# Side-chain replacements in a minibinder against RidA

The site on enamine deaminase RidA from Bacteroidota posed a problem of mixed chemistry. Its largely helical surface set small nonpolar side chains among charged and polar ones, so a binder had to cover the former while leaving the latter with partners or water. All structures and binding outcomes here were predictions from modeled complexes, not measurements.

Target sequence: MEKRVINPWQWQATSAYMQAVEVKQPTATLYCAGQAAIDANGVPSTGDMRAQLRQVLSNVEQVVMAAGYQCRDIVQLRLYTTDTAALFGPEGCFDVFTDWVAVHQIQAAATMVEINFLAYEGLQVEVDAVAVR

Starting 73-residue minibinder: MIIVIAEKEALYLISEDGVKRFTRLADLAREIRARYPDDDMILLADGKEYRFKRGEMEDALVKVRDAWYALRQ

This is the structural model for those sequences.
């Protein structure tokens, strides 16, 4: 398998994503369901955006590892939020995401969008992932 | 070998090249991976010591994050 990062620009360097990731001849591809801030018993979080994002990323880690992949195998991420100010604002928690990417050495293409609501009342963020090996 | 000291306000990286202070975990992680990818690590946080061998860098950085976040609450 060969993986190549493509960045025609550099302005995104501190935003923890790549403009494109090309994968040639993977042996397997993992499509992860979107993870919300829901615990192992199916109970939705009542925490703030920071707590929810930590839970969401922990859930992504657990799914990826349960499938026999590593977080560094992730090549695509999609982040959905109900409150971009709580995530990206001056007192936001986007550092939780960028720390996660740096710790796991993830090089992934990404989309981040605001939406009206998630599947359970009170949930504020969801992340899905695609990994390859 | 490198040593990481986690304090509430900063992370300190101690290496053969001296001491460097970081206020962002992502910057520390990038520095360690770029300059010390094959080093053993000792993490000192909240009076506790954690040891990691070369090849355990991801586990080490996860522990740095969790320990530092616990100090900052």

On binder helix 1, Leu25 lay against target Asp99 and Val103, the Ala26 backbone hydrogen-bonded to target Asp99, Ala29 met target Ala102, and Arg33 reached target Val103 and Gln105. On helix 2, Leu61 and Val62 covered target Val103, while Glu58, Arg65 and Tyr69 engaged the surrounding charges. A script made each candidate from the template, meaning the best design so far.

## Both helices around target Val103

The first candidate, Glu58Thr/Ala67Glu, outperformed the starting design in silico. On helix 2, Glu58 had formed a salt bridge with target Arg72 and had hydrogen-bonded and packed with target His104, whereas threonine only grazed target Val103 and His104. Position 67 made no lasting target contact in either form. The contacts did not explain the gain, and both replacements entered the template together.

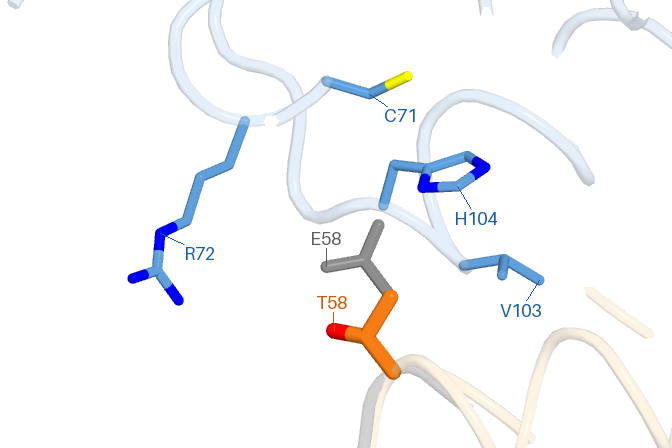
Binder Glu58Thr beside target Arg72, Val103 and His104, with the old side chain in gray, the new one in orange and target residues in blue. Each close-up shows one of several predicted models, with close polar atoms joined by dashes; the discussion ignores those that don't recur across predictions.

Leu25Arg, on helix 1, was predicted to be strongly deleterious. Leucine had rested against target Asp99 and Val103, but the arginine candidate could not be placed reliably. Although arginine can pair with aspartate, a long, charged side chain probably fitted poorly beside the valine. Leu25 stayed.

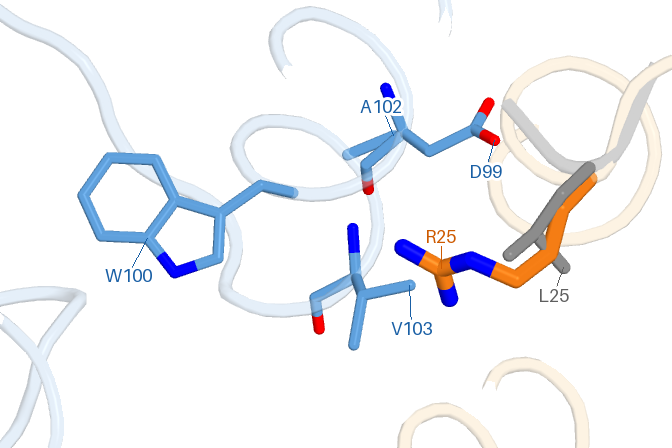
Binder Leu25Arg, laid onto the earlier design's pose, near target Asp99 and Val103.

With Thr58His, predicted binding was much weaker, and threonine was retained. Its light touch on target Val103 and His104 gave way to a complex with no dependable arrangement. The bulky imidazole ring may have been hard to accommodate, though no contacts were available to confirm this.

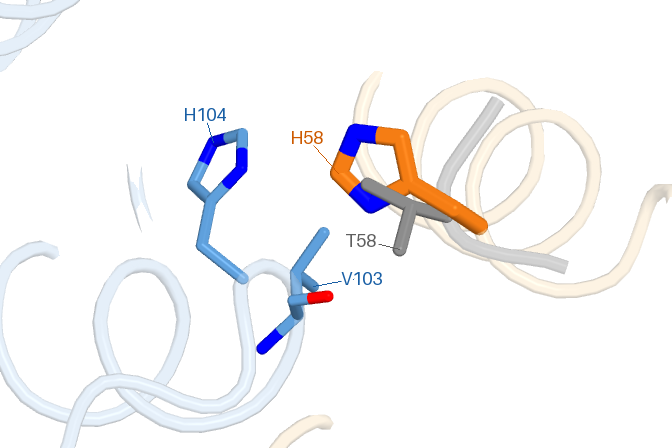
Binder Thr58His near target Val103 and His104.

Tyr69Val also underperformed by a wide margin in silico and was discarded. This helix 2 tyrosine had lain against target Arg54 and hydrogen-bonded to target Asp99. With valine, the binder's placement became uncertain, plausibly because a short side chain without a hydroxyl could not span both partners.

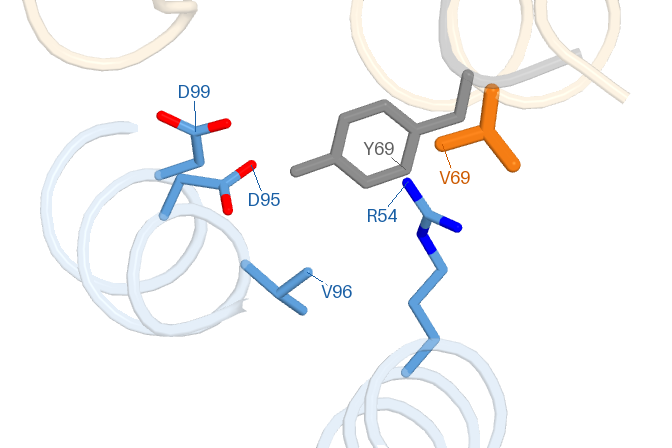
Binder Tyr69Val with target Arg54, Asp95, Val96 and Asp99.

Arg33Trp, on helix 1, was predicted to boost binding greatly and was carried forward. Arginine had hydrogen-bonded to target Gln105 and the Val103 backbone. Tryptophan gave up the Gln105 bond, still packed against that residue, and bonded to the backbone of target Ala102 and Val103. Binder Ala29 gained packing with Val103 as binder Val62 lost it. The rigid indole, offering both a broad face and an NH donor, seemed well suited to the end of this target helix.

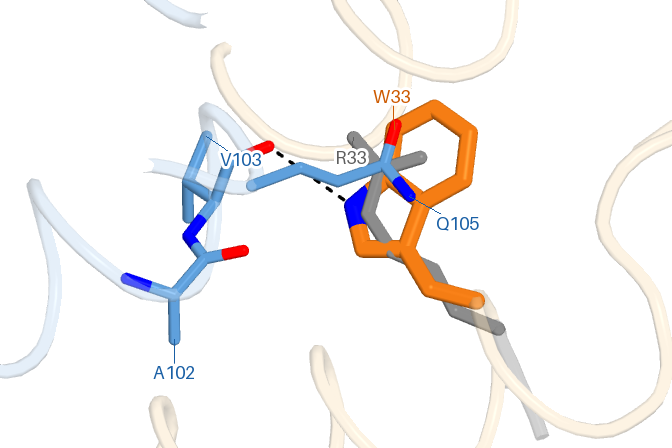
Binder Arg33Trp beside target Ala102, Val103 and Gln105.

## The region of target Arg54 and Asp99

Against the new template, Tyr69Ile was predicted to diminish binding and was not kept. Isoleucine preserved the packing with target Arg54 but could not hydrogen-bond to target Asp99. Nonpolar contact alone apparently supplied only part of what tyrosine offered.

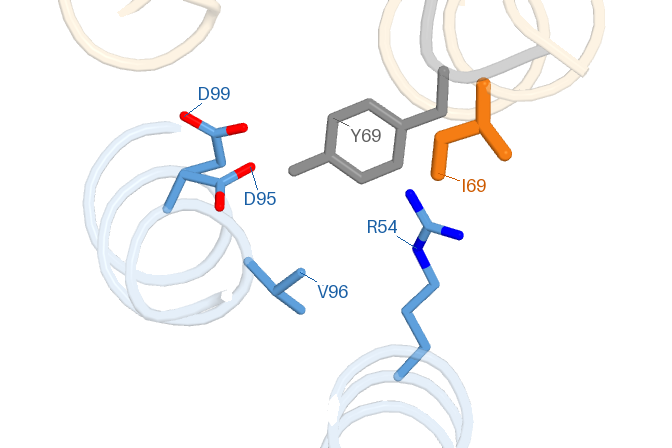
Binder Tyr69Ile near target Arg54 and Asp99.

Tyr69Asp likewise underperformed the template in silico. Aspartate formed a salt bridge with target Arg54, in place of tyrosine's packing there and its bond to target Asp99. The ion pair seemingly did not repay those losses, and another negative charge near Asp99 may have added a cost. Tyrosine remained.

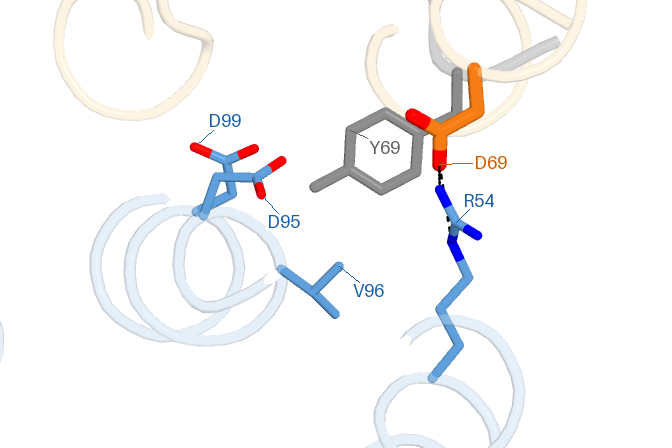
Binder Tyr69Asp with target Arg54, Asp95 and Asp99.

Ala26Ser, on helix 1, was predicted to be neutral, so the template kept alanine. Both residues hydrogen-bonded to target Asp99 through their backbone, which probably explained why adding a small side-chain hydroxyl mattered little.

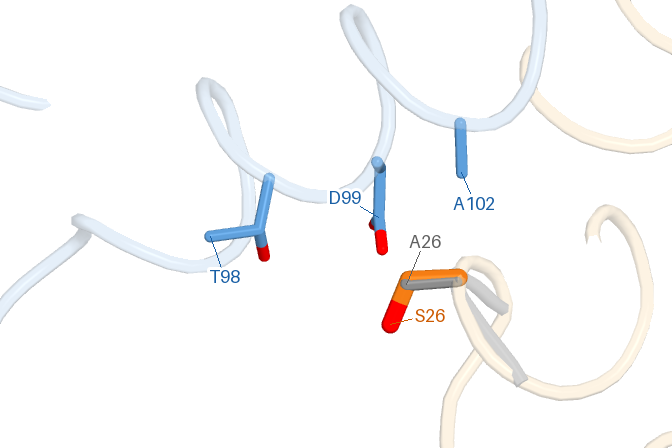
Binder Ala26Ser beside target Thr98, Asp99 and Ala102.

## A binder loop and the edge around target His104

Predicted binding was stronger with Asp40Glu, which joined the template. This loop position had no persistent contact with the target before or after. The replacement kept the charge and added a methylene group, and the interface offered no explanation for its benefit.

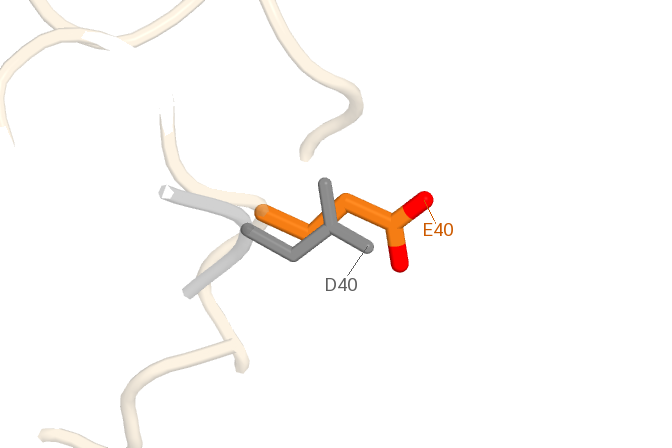
Binder Asp40Glu, with no target residue close enough to be drawn.

Thr58Glu, a return to the starting residue, was predicted to be beneficial and was adopted. Where threonine had only brushed the surface, glutamate recovered the salt bridge to target Arg72 and the hydrogen bond and packing with target His104. Its reach and charge appeared to suit this pair. The earlier gain from Glu58Thr/Ala67Glu may therefore have come from Glu67, but that replacement was never tested alone, and the template had since changed.

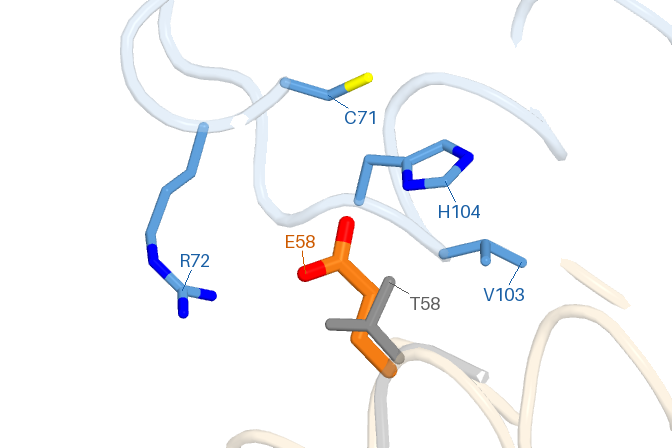
Binder Thr58Glu near target Arg72 and His104.

Trp33Asn was predicted to diminish binding sharply, and tryptophan stayed. Asparagine kept the bond to the target Ala102 backbone and the packing with target Gln105, while exchanging the Val103 backbone bond for one to Gln105. Hydrogen bonding was thus still available, which suggested that the indole's size and particular geometry mattered.

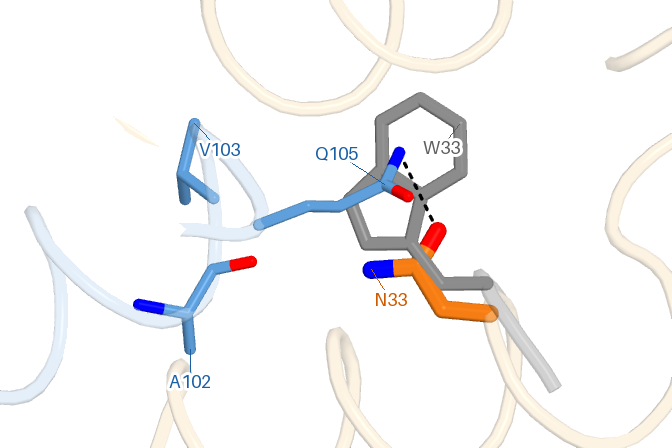
Binder Trp33Asn beside target Ala102, Val103 and Gln105.

## The flanks at target Arg54 and Gln105

Arg30Ile/Tyr69Met heavily underperformed in silico and was dropped. Position 30, on helix 1, only skimmed target Ala102 with either side chain. Methionine at 69 still lay against target Arg54 but lacked the bond to target Asp99. That loss echoed Tyr69Ile, although removing Arg30 could also have contributed.

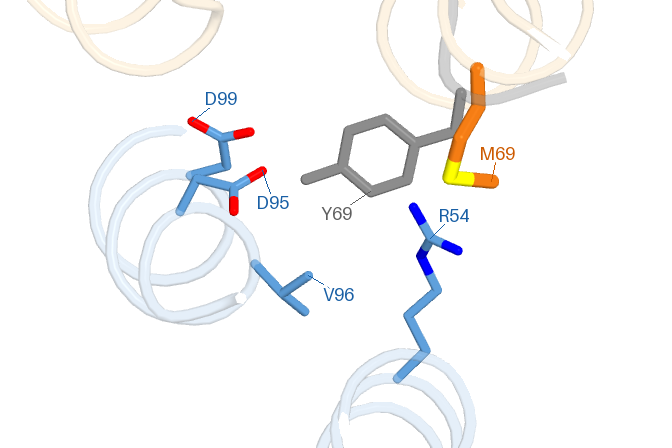
Binder Tyr69Met near target Arg54 and Asp99.

For Trp33Asn/Tyr69Lys, predicted binding was far weaker than the template's. Asn33 hydrogen-bonded to target Gln105 and the Ala102 backbone, while Lys69 found no stable partner, perhaps being repelled by target Arg54. The binder also shifted. Its Arg24 formed a salt bridge with target Asp99, its Ala26 packed against Asp99 instead of hydrogen-bonding to it, its Leu25 lost its packing with Asp99, and its Met57 reached target Gln105. These new contacts apparently could not compensate, and neither replacement was kept.

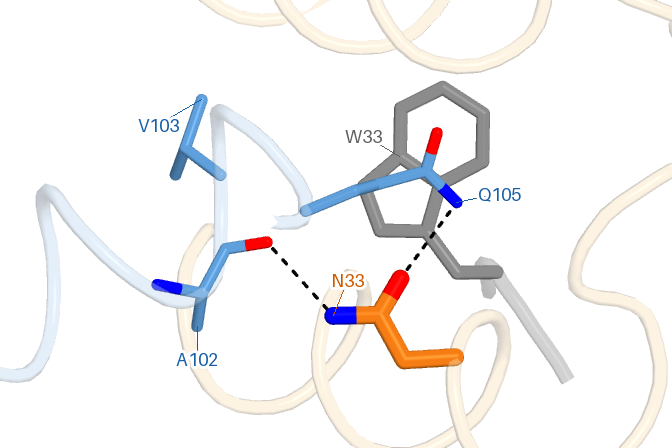
Binder Trp33Asn, from the paired replacement, with target Ala102, Val103 and Gln105.

Trp33Thr/Arg65Lys was predicted to be strongly deleterious, leaving the template unchanged. Threonine still touched target Gln105 but made neither of tryptophan's backbone bonds. On helix 2, lysine leaned on target Val103 in place of arginine's salt bridge to target Glu61. Both helices lost polar contacts, so this candidate alone could not apportion the cost.

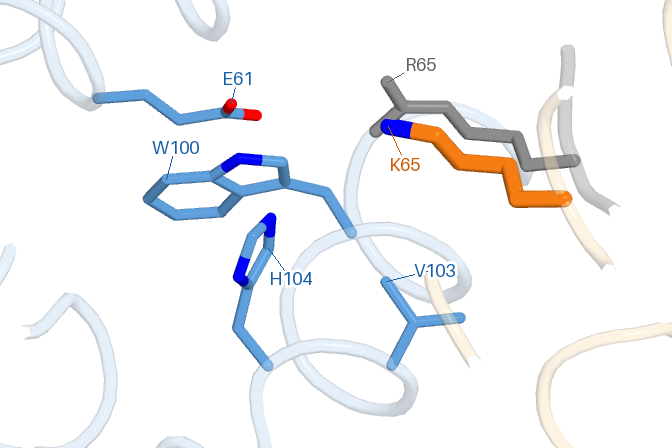
Binder Arg65Lys with target Glu61, Trp100, Val103 and His104.

## The face of binder helix 2

Glu58Gln/Leu61Met underperformed in silico and was set aside. Glutamine kept the hydrogen bond and packing with target His104 and added a bond to the target Val103 backbone, but lost the salt bridge to target Arg72. Methionine covered Val103 as leucine had. The missing charge was a plausible cause, though methionine's greater flexibility could not be excluded.

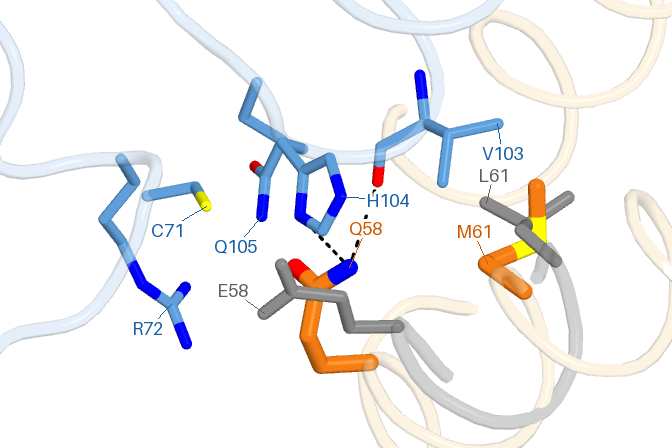
Binder Glu58Gln/Leu61Met near target Arg72, Val103 and His104.

Arg65Lys alone was predicted to be neutral, and the template retained arginine. The salt bridge to target Glu61 disappeared, leaving lysine in faint contact with target Trp100. That bridge therefore seemed dispensable, which pointed to Trp33Thr as the likelier source of the loss in Trp33Thr/Arg65Lys.

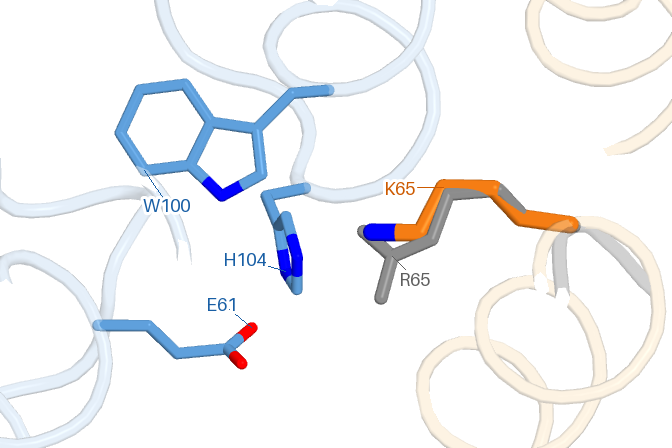
Binder Arg65Lys beside target Glu61, Trp100 and His104.

Val62Phe made predicted binding much weaker and was rejected. Valine had scarcely reached target Val103 and His104, whereas phenylalanine packed against both, and binder Arg65 lost its bridge to target Glu61. Since Arg65Lys had shed that bridge without penalty, crowding by the large ring seemed a better explanation.

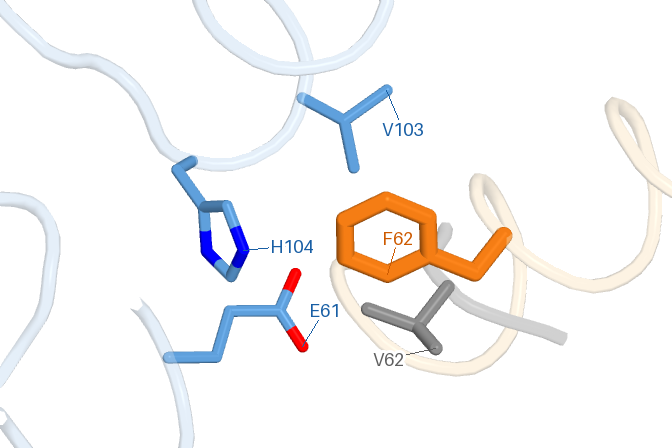
Binder Val62Phe near target Glu61, Val103 and His104.

Glu58Val was predicted to be deleterious, so glutamate stayed. Valine gave up the salt bridge to target Arg72 and the hydrogen bond to target His104, and only grazed Val103 and His104. Like the similarly shaped threonine, it appeared to lack both the length and the charge for this position.

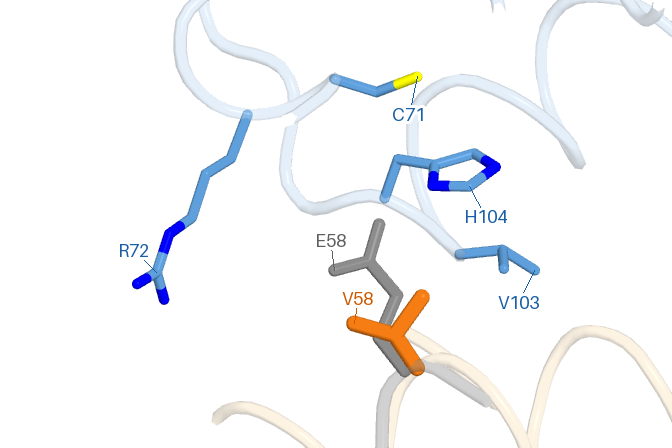
Binder Glu58Val with target Arg72, Val103 and His104.

## The interface as a whole

The best design carried Arg33Trp/Asp40Glu/Ala67Glu, with Glu58 restored. It far outperformed the starting design in silico, and its interface was modeled with confidence.

Final sequence: MIIVIAEKEALYLISEDGVKRFTRLADLAREIWARYPDDEMILLADGKEYRFKRGEMEDALVKVRDEWYALRQ

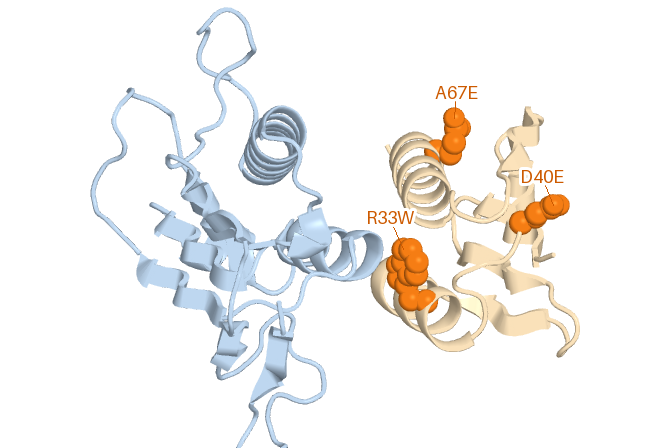
The whole final complex, with the target in pale blue, the binder in pale orange and the side chains of Arg33Trp/Asp40Glu/Ala67Glu as orange spheres.

The predictions favored a compact nonpolar center, with binder Leu25, Ala29 and Leu61 around target Val103 and a small residue at 26 presenting its backbone to target Asp99. Around that center, they favored side chains that combined packing with polar bonds: tryptophan at 33 for target Gln105 and the backbone of Ala102 and Val103, glutamate at 58 for target Arg72 and His104, and tyrosine at 69 for target Arg54 and Asp99. Binder position 65 accepted either arginine or lysine, while Glu40 and Glu67 were carried without any steady target contact.

The changes to avoid, by these predictions, were arginine at 25, a bulky ring at 62, small polar residues at 33, loss of the negative charge at 58, and side chains at 69 unable to engage both of tyrosine's partners.